Interviewer: The target is the nitrogen regulatory protein of Pseudomonas aeruginosa: MIRLEQILTPGRSLVNVPGGSKKRVLEQIANLVARELPEFDAQTIFENLVAREKLGSTGFGNGIAIPHCRLSGCQSPISAVLHLDAPVDFDALDGAPVDLLFVLLVPEAATEEHLELLRQIAAMLDRADVRDRLRSAPTAEALYQIVVDVQNGQ

The starting nanobody, numbered sequentially, is: EVQLVESGGGLVQPGRSLTLSCAASGFTFRISIMGWYRQAPGKQRELVAAILMDLTSYADSVKGRFTISRDNAKNSIYLQMNSLRPEDTALYYCAAILFIGGRKVPYWGQGTQVTVSS

Folding the sequences together gives this model.
């Protein structure tokens, strides 16, 4: 079983990210991943995220989005977590603008293990106490540590 | 309280298509892994396809032939089965995988029979 702490790093955990627009946020996610994993092209990641978003918003509700897509050449899942400095319209079903994003990039041939990762992210973010803790994180390191603690039963 | 009601099974000739439907209620549909499993006589129940937030996974034996889809407005999943083969003959179950008290708990429908025969 793949755990979130294996696919998320402090370097892919950001606070006070400038908001702006849905497109800008997806672009920032792509740049963040490509900066840490230079074998992936930022433009390709961005295009895949946009293509997935066109199938239906990844706005989860309660100010949360879970952008996700398949990525060619990806051999293991990649995650990121971002807290924006201002909420952004994400076309979420509840109409709430999004300020907290949890990203999941998966191999082209997604398996049941990848669905379980997505489920764990969704289940974690469905908890109001978790959302409050993540939103209150003052630093990237704190944001990352909260994710690890929550998955470990804290 | 969890209810899963399958429909759309039947007898079809090899090479033809069939669409299965499953209506779900009694749980939070949009955050639950939903899937189709099948059981042929004398065999264990096996995964056919699973879906969550439009991320999908398929058994190797059905890749390229079957498509799972989801409609959150109707709390329903579907299985489009193309190019059917005799080995696809089975009782097909809709499934919801929930976590209750930290435990993975699968819920099953009654099943709908698919028979592929000339």
């Amino acid at each position: 079983m793949i755990r979130l702490e294996q696919i998320l790093t402090p370097g892919r955990s950001l606070v006070n990210v400038p908001g702006g627009s849905k497109k800008r946020v997806l672009e920032q996610i792509a740049n963040l991943v490509a900066r840490e994993l230079p074998e992936f092209d930022a433009q390709t990641i961005f295009e895949n995220l946009v293509a997935r978003e066109k199938l239906g918003s990844t706005g989860f509700g309660n100010g949360i989005a879970i952008p996700h897509c398949r990525l060619s050449g990806c051999q293991s899942p990649i995650s990121a977590v971002l807290h924006l400095d201002a909420p952004v319209d994400f076309d979420a079903l509840d109409g709430a603008p999004v300020d907290l994003l949890f990203v999941l990039l998966v191999p082209e041939a997604a398996t049941e293990e990848h669905l379980e990762l997505l489920r764990q992210i969704a289940a974690m973010l469905d908890r109001a106490d978790v959302r409050d803790r993540l939103r209150s994180a003052p630093t990237a390191e704190a944001l990352y540590q909260i994710v690890v603690d929550v998955q470990n039963g804290q | 309280e969890v209810q899963l009601v399958e429909s759309g099974g039947g007898l079809v000739q090899p090479g033809r298509s069939l669409t299965l439907s499953c209506a779900a209620s009694g749980f939070t549909f949009r955050i639950s892994i939903m899937g189709w499993y099948r059981q042929a006589p004398g065999k264990q129940r096996e995964l056919v396809a699973a879906i969550l937030m439009d991320l999908t996974s398929y058994a190797d034996s059905v890749k390229g032939r079957f498509t799972i889809s989801r409609d959150n407005a109707k709390n329903s999943i579907y299985l489009q089965m193309n190019s059917l083969r005799p080995e696809d003959t089975a009782l097909y179950y809709c499934a919801a995988i929930l976590f209750i008290g930290g435990r993975k708990v699968p819920y099953w429908g009654q099943g709908t029979q698919v028979t592929v025969s000339s």

Designer: All structures and binding effects here are computed estimates, untested by experiment.

Interviewer: Does M53E, in CDR2, hurt the nanobody's binding?

Designer: No, predicted binding is essentially unchanged. Met53 lies against the target's Ile66, His68 and Leu118, with backbone hydrogen bonds to target Arg52 and His68. Glutamate gives up those bonds and Ile66, but meets target Phe60 and forms a salt bridge with Arg52. Binder Thr56 also loses its hydrogen bonds to target Arg70. The gains and losses may cancel, and Met53 stays.

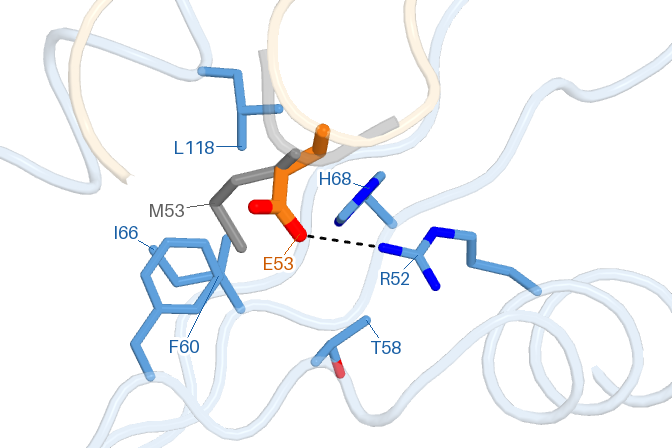
M53E beside target Arg52, Phe60, Ile66, His68 and Leu118, with the old side chain gray, the new one orange and target residues blue. These views use one predicted model apiece and draw its polar contacts as dashes; a bond that most other predictions lack is treated as absent in the text.

Interviewer: Does A50L, also in CDR2, cost us anything in binding?

Designer: No, it brings a slight predicted gain. Alanine only grazes target Leu115, whereas the longer leucine rests against Glu112 on the same helix. Binder Leu47 loses contact with that glutamate while binder Lys104 gains a salt bridge to it, so the benefit may be partly indirect. This variant becomes the running best.

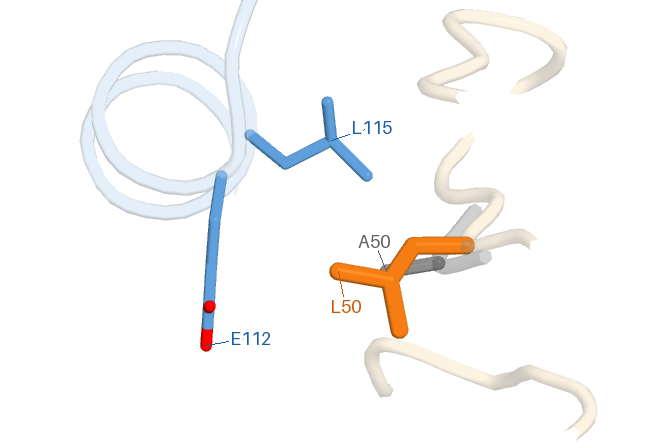
A50L with target Glu112 and Leu115.

Interviewer: What does L52F do to the strength of the complex?

Designer: It strengthens it in the model. Both side chains at this CDR2 position touch the target helix at Leu118 and Arg119, but phenylalanine trades target Leu115 for Ala122, which binder Ile31 releases. The broad ring probably covers this largely nonpolar patch more fully. Phe52 is carried forward.

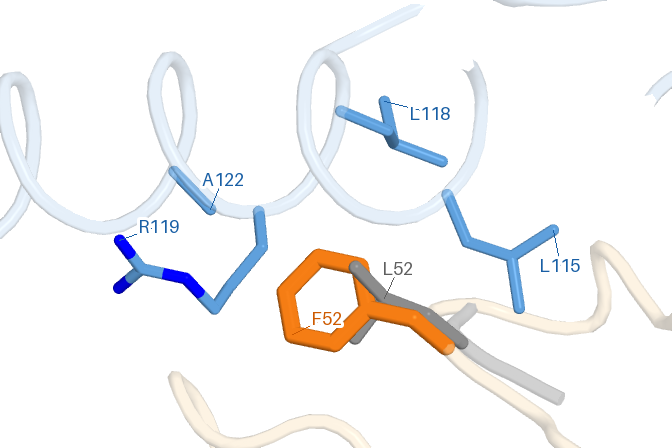
L52F with target Leu115, Leu118, Arg119 and Ala122.

Interviewer: Would F52V be a gain or a loss for binding?

Designer: A large predicted loss. Valine touches target Leu115, Leu118 and Arg119 but falls short of Ala122. Hydrogen bonds from binder Arg30 to target Phe60 and from binder Met53 to target Arg52 also disappear. Being hydrophobic seems insufficient here without the bulk, so we keep Phe52.

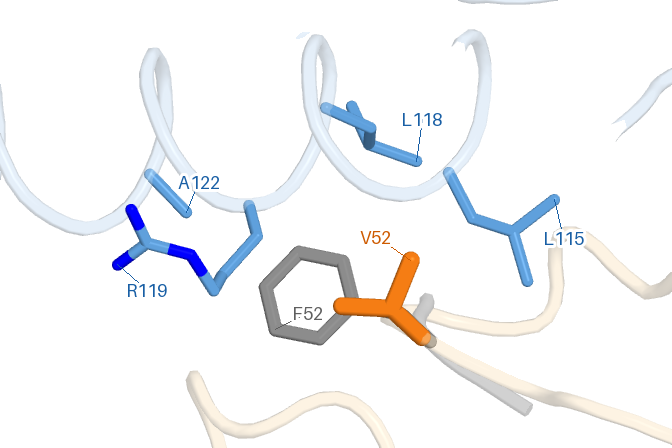
F52V with target Leu115, Leu118, Arg119 and Ala122.

Interviewer: Does I33H, in CDR1, hurt binding?

Designer: Yes, computed binding falls sharply. Isoleucine sits against the target's Leu115, Glu116 and Arg119. Histidine still touches the latter two and adds hydrogen bonds to Glu116 and the Leu115 backbone, but binder Phe99 loses Glu116 and binder Met53 loses its bond to target Arg52. The new bonds may not repay the cost of taking a polar ring out of water. Ile33 stays.

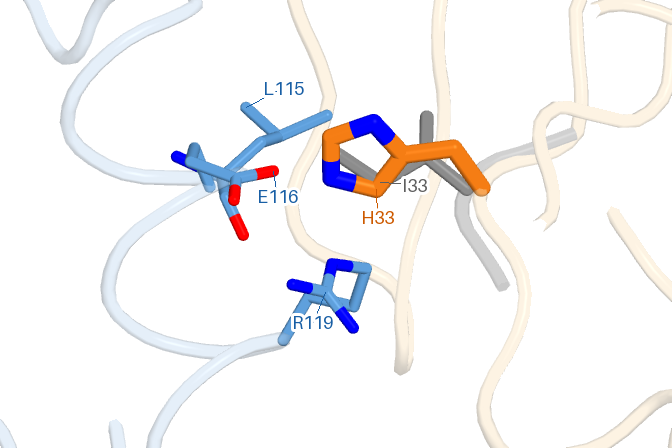
I33H with target Leu115, Glu116 and Arg119.

Interviewer: Does L50A+F52A+M53I cost us any binding?

Designer: Yes, a great deal is predicted to be lost. Ala50 lets go of target Glu112, and Ala52 reaches only target Leu115. Ile53 touches target Leu118 and Ala122, but lacks methionine's backbone hydrogen bonds and its contacts with target Phe60, Ile66 and His68. Thinner packing across CDR2 is a likely cause, though this variant cannot assign blame to one substitution. The running best stands.

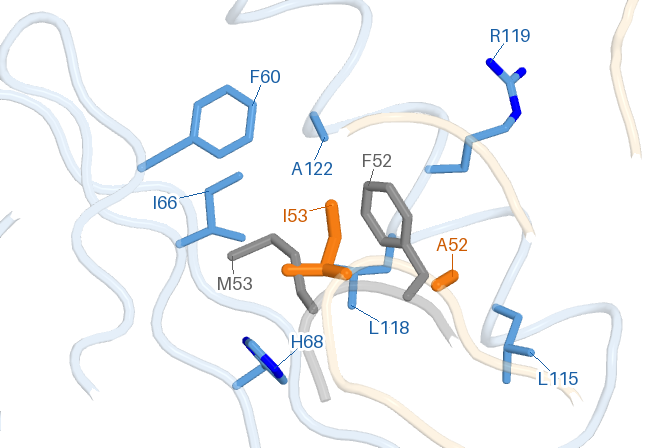
M53I and F52A with target Phe60, Ile66, His68, Leu115, Leu118, Arg119 and Ala122.

Interviewer: What does S57L, further along CDR2, do to the complex?

Designer: It is predicted to strengthen it. The binder's serine only brushes target Ala110, Glu112 and Leu115. Leucine settles against all of them and Thr111, where a target loop leads into the helix. It plausibly fills space that the small polar serine leaves open. Leu57 joins the running best.

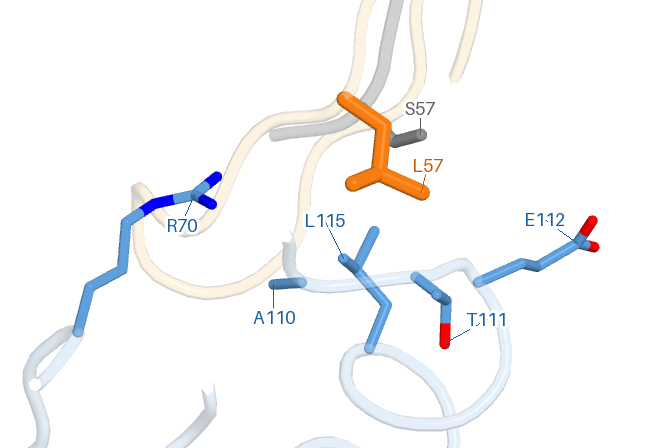
S57L with target Ala110, Thr111, Glu112 and Leu115.

Interviewer: Would F52A on its own be a gain or a loss?

Designer: A large loss in modelled binding. In the running best, the ring spans target Leu115, Leu118, Arg119 and Ala122, and alanine retains only Leu115. Binder Ile31 picks up Ala122, apparently without making up the difference. Together with the valine result, this suggests that the site needs a large side chain. Phe52 remains.

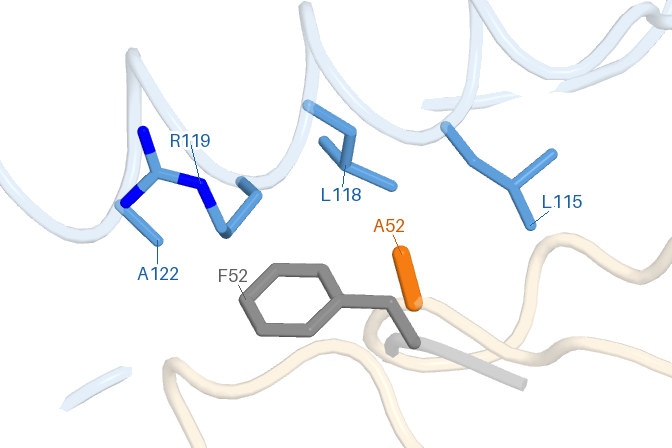
F52A with target Leu115, Leu118, Arg119 and Ala122.

Interviewer: Does D54L, in CDR2, hurt binding?

Designer: No, the prediction is about the same. Aspartate's salt bridge with target Arg52 gives way to leucine lying against target Arg52, Gly56 and His68. The backbone hydrogen bonds to Arg52 and His68 pass from binder Met53 to Leu54. It looks like an even exchange of charge pairing for packing, and the running best keeps Asp54.

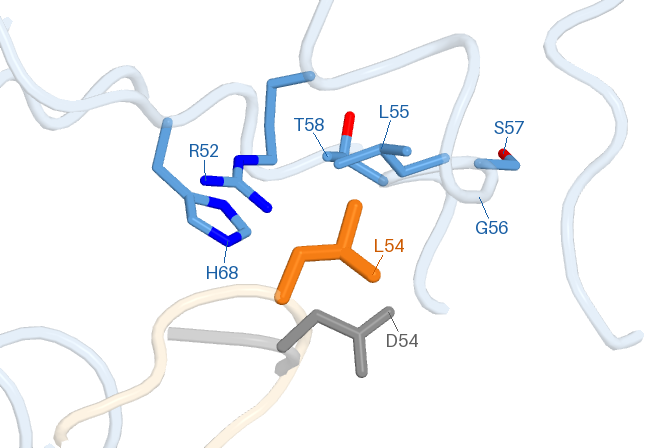
D54L with target Arg52, Gly56 and His68.

Interviewer: Is there any binding cost to L50A+F52V+L57E?

Designer: Yes, a heavy predicted one. Ala50 loses target Glu112 and Val52 loses target Ala122. Glu57 hydrogen-bonds to the backbone of Glu112 but brings the two negative charges close together, and binder Arg30 loses its salt bridge to target Asp126. Repulsion may contribute, but F52V alone is already very damaging in the model, so glutamate's share is unclear. None of these is kept.

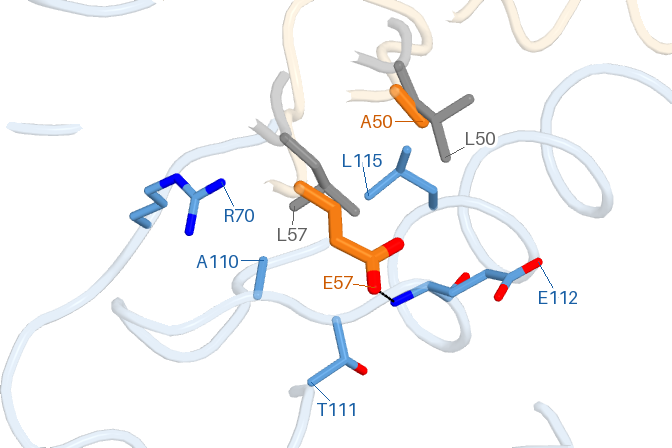
L57E and L50A with target Ala110, Thr111, Glu112 and Leu115.

Interviewer: What does M53N do to the strength of the complex?

Designer: It weakens the modelled complex greatly. Methionine nestles among target Phe60, Ile66, His68 and Leu118, while asparagine merely skims the last two and loses the backbone hydrogen bonds. Polarity alone is an unlikely explanation, since glutamate is tolerated in the starting design. Asparagine is shorter and has no salt bridge to offer in compensation. Met53 stays.

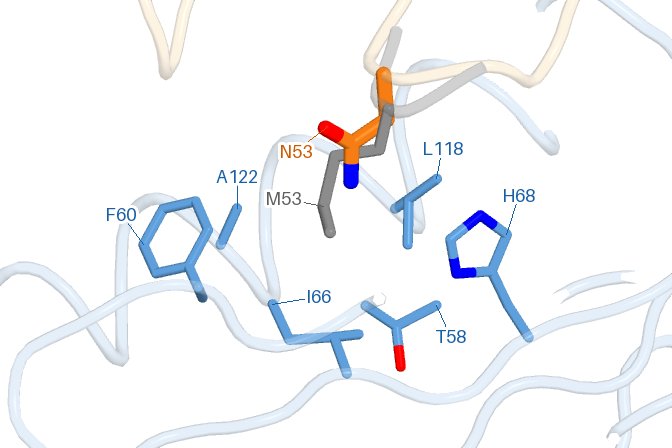
M53N with target Phe60, Ile66, His68 and Leu118.

Interviewer: Would R30K+D54L+L98R be a gain or a loss?

Designer: A slight predicted gain. In CDR1, Lys30 preserves arginine's contact with target Phe60 and salt bridge to target Asp126, but drops the hydrogen bond to the Phe60 backbone. Leu54 again swaps a salt bridge for packing against target Arg52, Gly56 and His68. Position 98, in CDR3, has no lasting target contact before or after. The contacts don't explain the gain, and D54L alone is neutral. All three substitutions enter the running best.

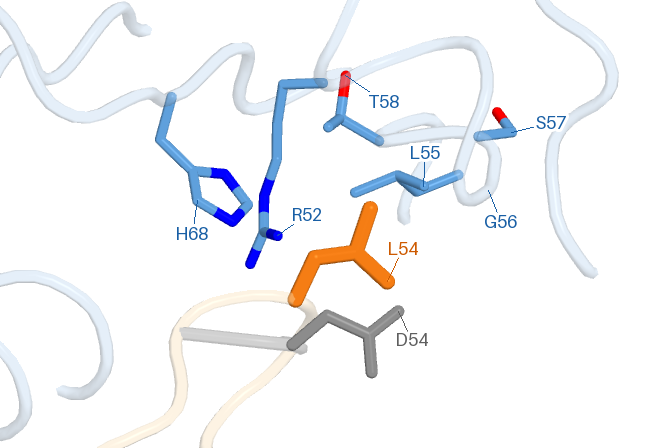
D54L with target Arg52, Gly56 and His68.

Interviewer: Does K30N hurt binding?

Designer: No, expected binding hardly moves. Asparagine loses the salt bridge to target Asp126 and makes only glancing contact with it and target Phe60, while binder Asn72 gains a contact with target Leu93. Either the bridge contributes little or the new contact offsets its loss. We keep Lys30.

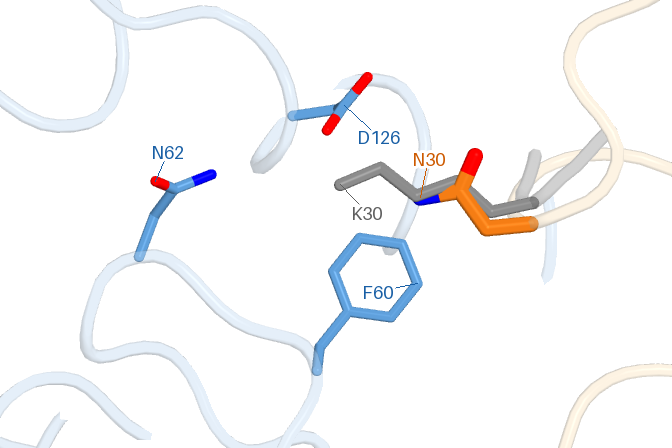
K30N with target Phe60, Asn62 and Asp126.

Interviewer: Does M53V cost us anything?

Designer: Yes, predicted binding drops. Valine keeps target Phe60, Ile66 and His68 but loses methionine's contacts with target Thr58 and Leu118. A short, branched side chain seems unable to span this site, which fits the idea that reach matters here. Met53 is retained.

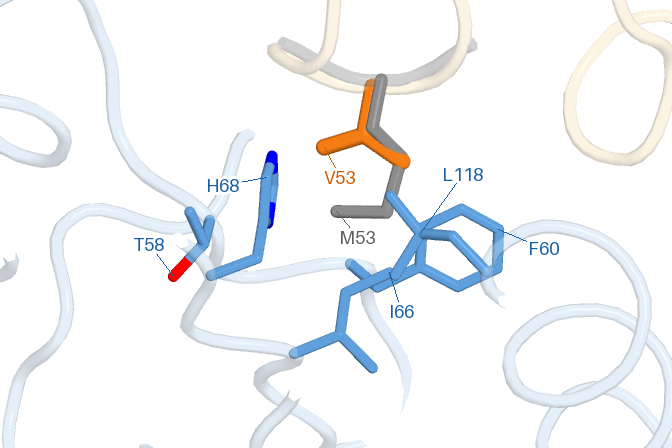
M53V with target Thr58, Phe60, Ile66, His68 and Leu118.

Interviewer: Which design is best overall?

Designer: The one carrying R30K+A50L+L52F+D54L+S57L+L98R. Its predicted binding is far better than the starting design's, and its interface is modelled with confidence. Its sequence is: EVQLVESGGGLVQPGRSLTLSCAASGFTFKISIMGWYRQAPGKQRELVALIFMLLTLYADSVKGRFTISRDNAKNSIYLQMNSLRPEDTALYYCAAIRFIGGRKVPYWGQGTQVTVSS

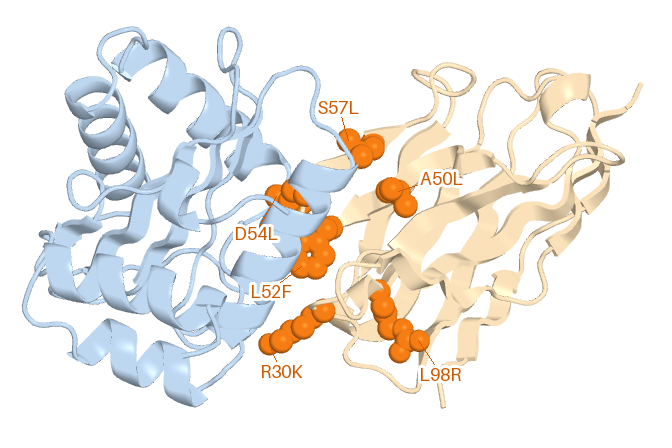
The whole final complex, with the target pale blue, the binder pale orange and side chains that differ from the start as orange spheres.

Interviewer: What does this target want from a binder?

Designer: The predictions favor a largely hydrophobic CDR2 laid along the target helix and neighboring loop and strand residues. That means a large aromatic at binder position 52 over target Leu115, Leu118, Arg119 and Ala122, and a long side chain such as methionine at 53, reaching from target Phe60 and His68 to Leu118. They also favor leucine at binder position 57 and, more modestly, at 50, both near target Glu112, with nonpolar Ile33 supporting from CDR1. Binder positions 30 and 54 appear more forgiving, as each can give up a salt bridge at little predicted cost.

They argue against shrinking binder position 52, shortening 53 or putting histidine at 33. A negative charge at binder position 57, beside target Glu112, is also suspect, though that evidence comes only from a combined variant.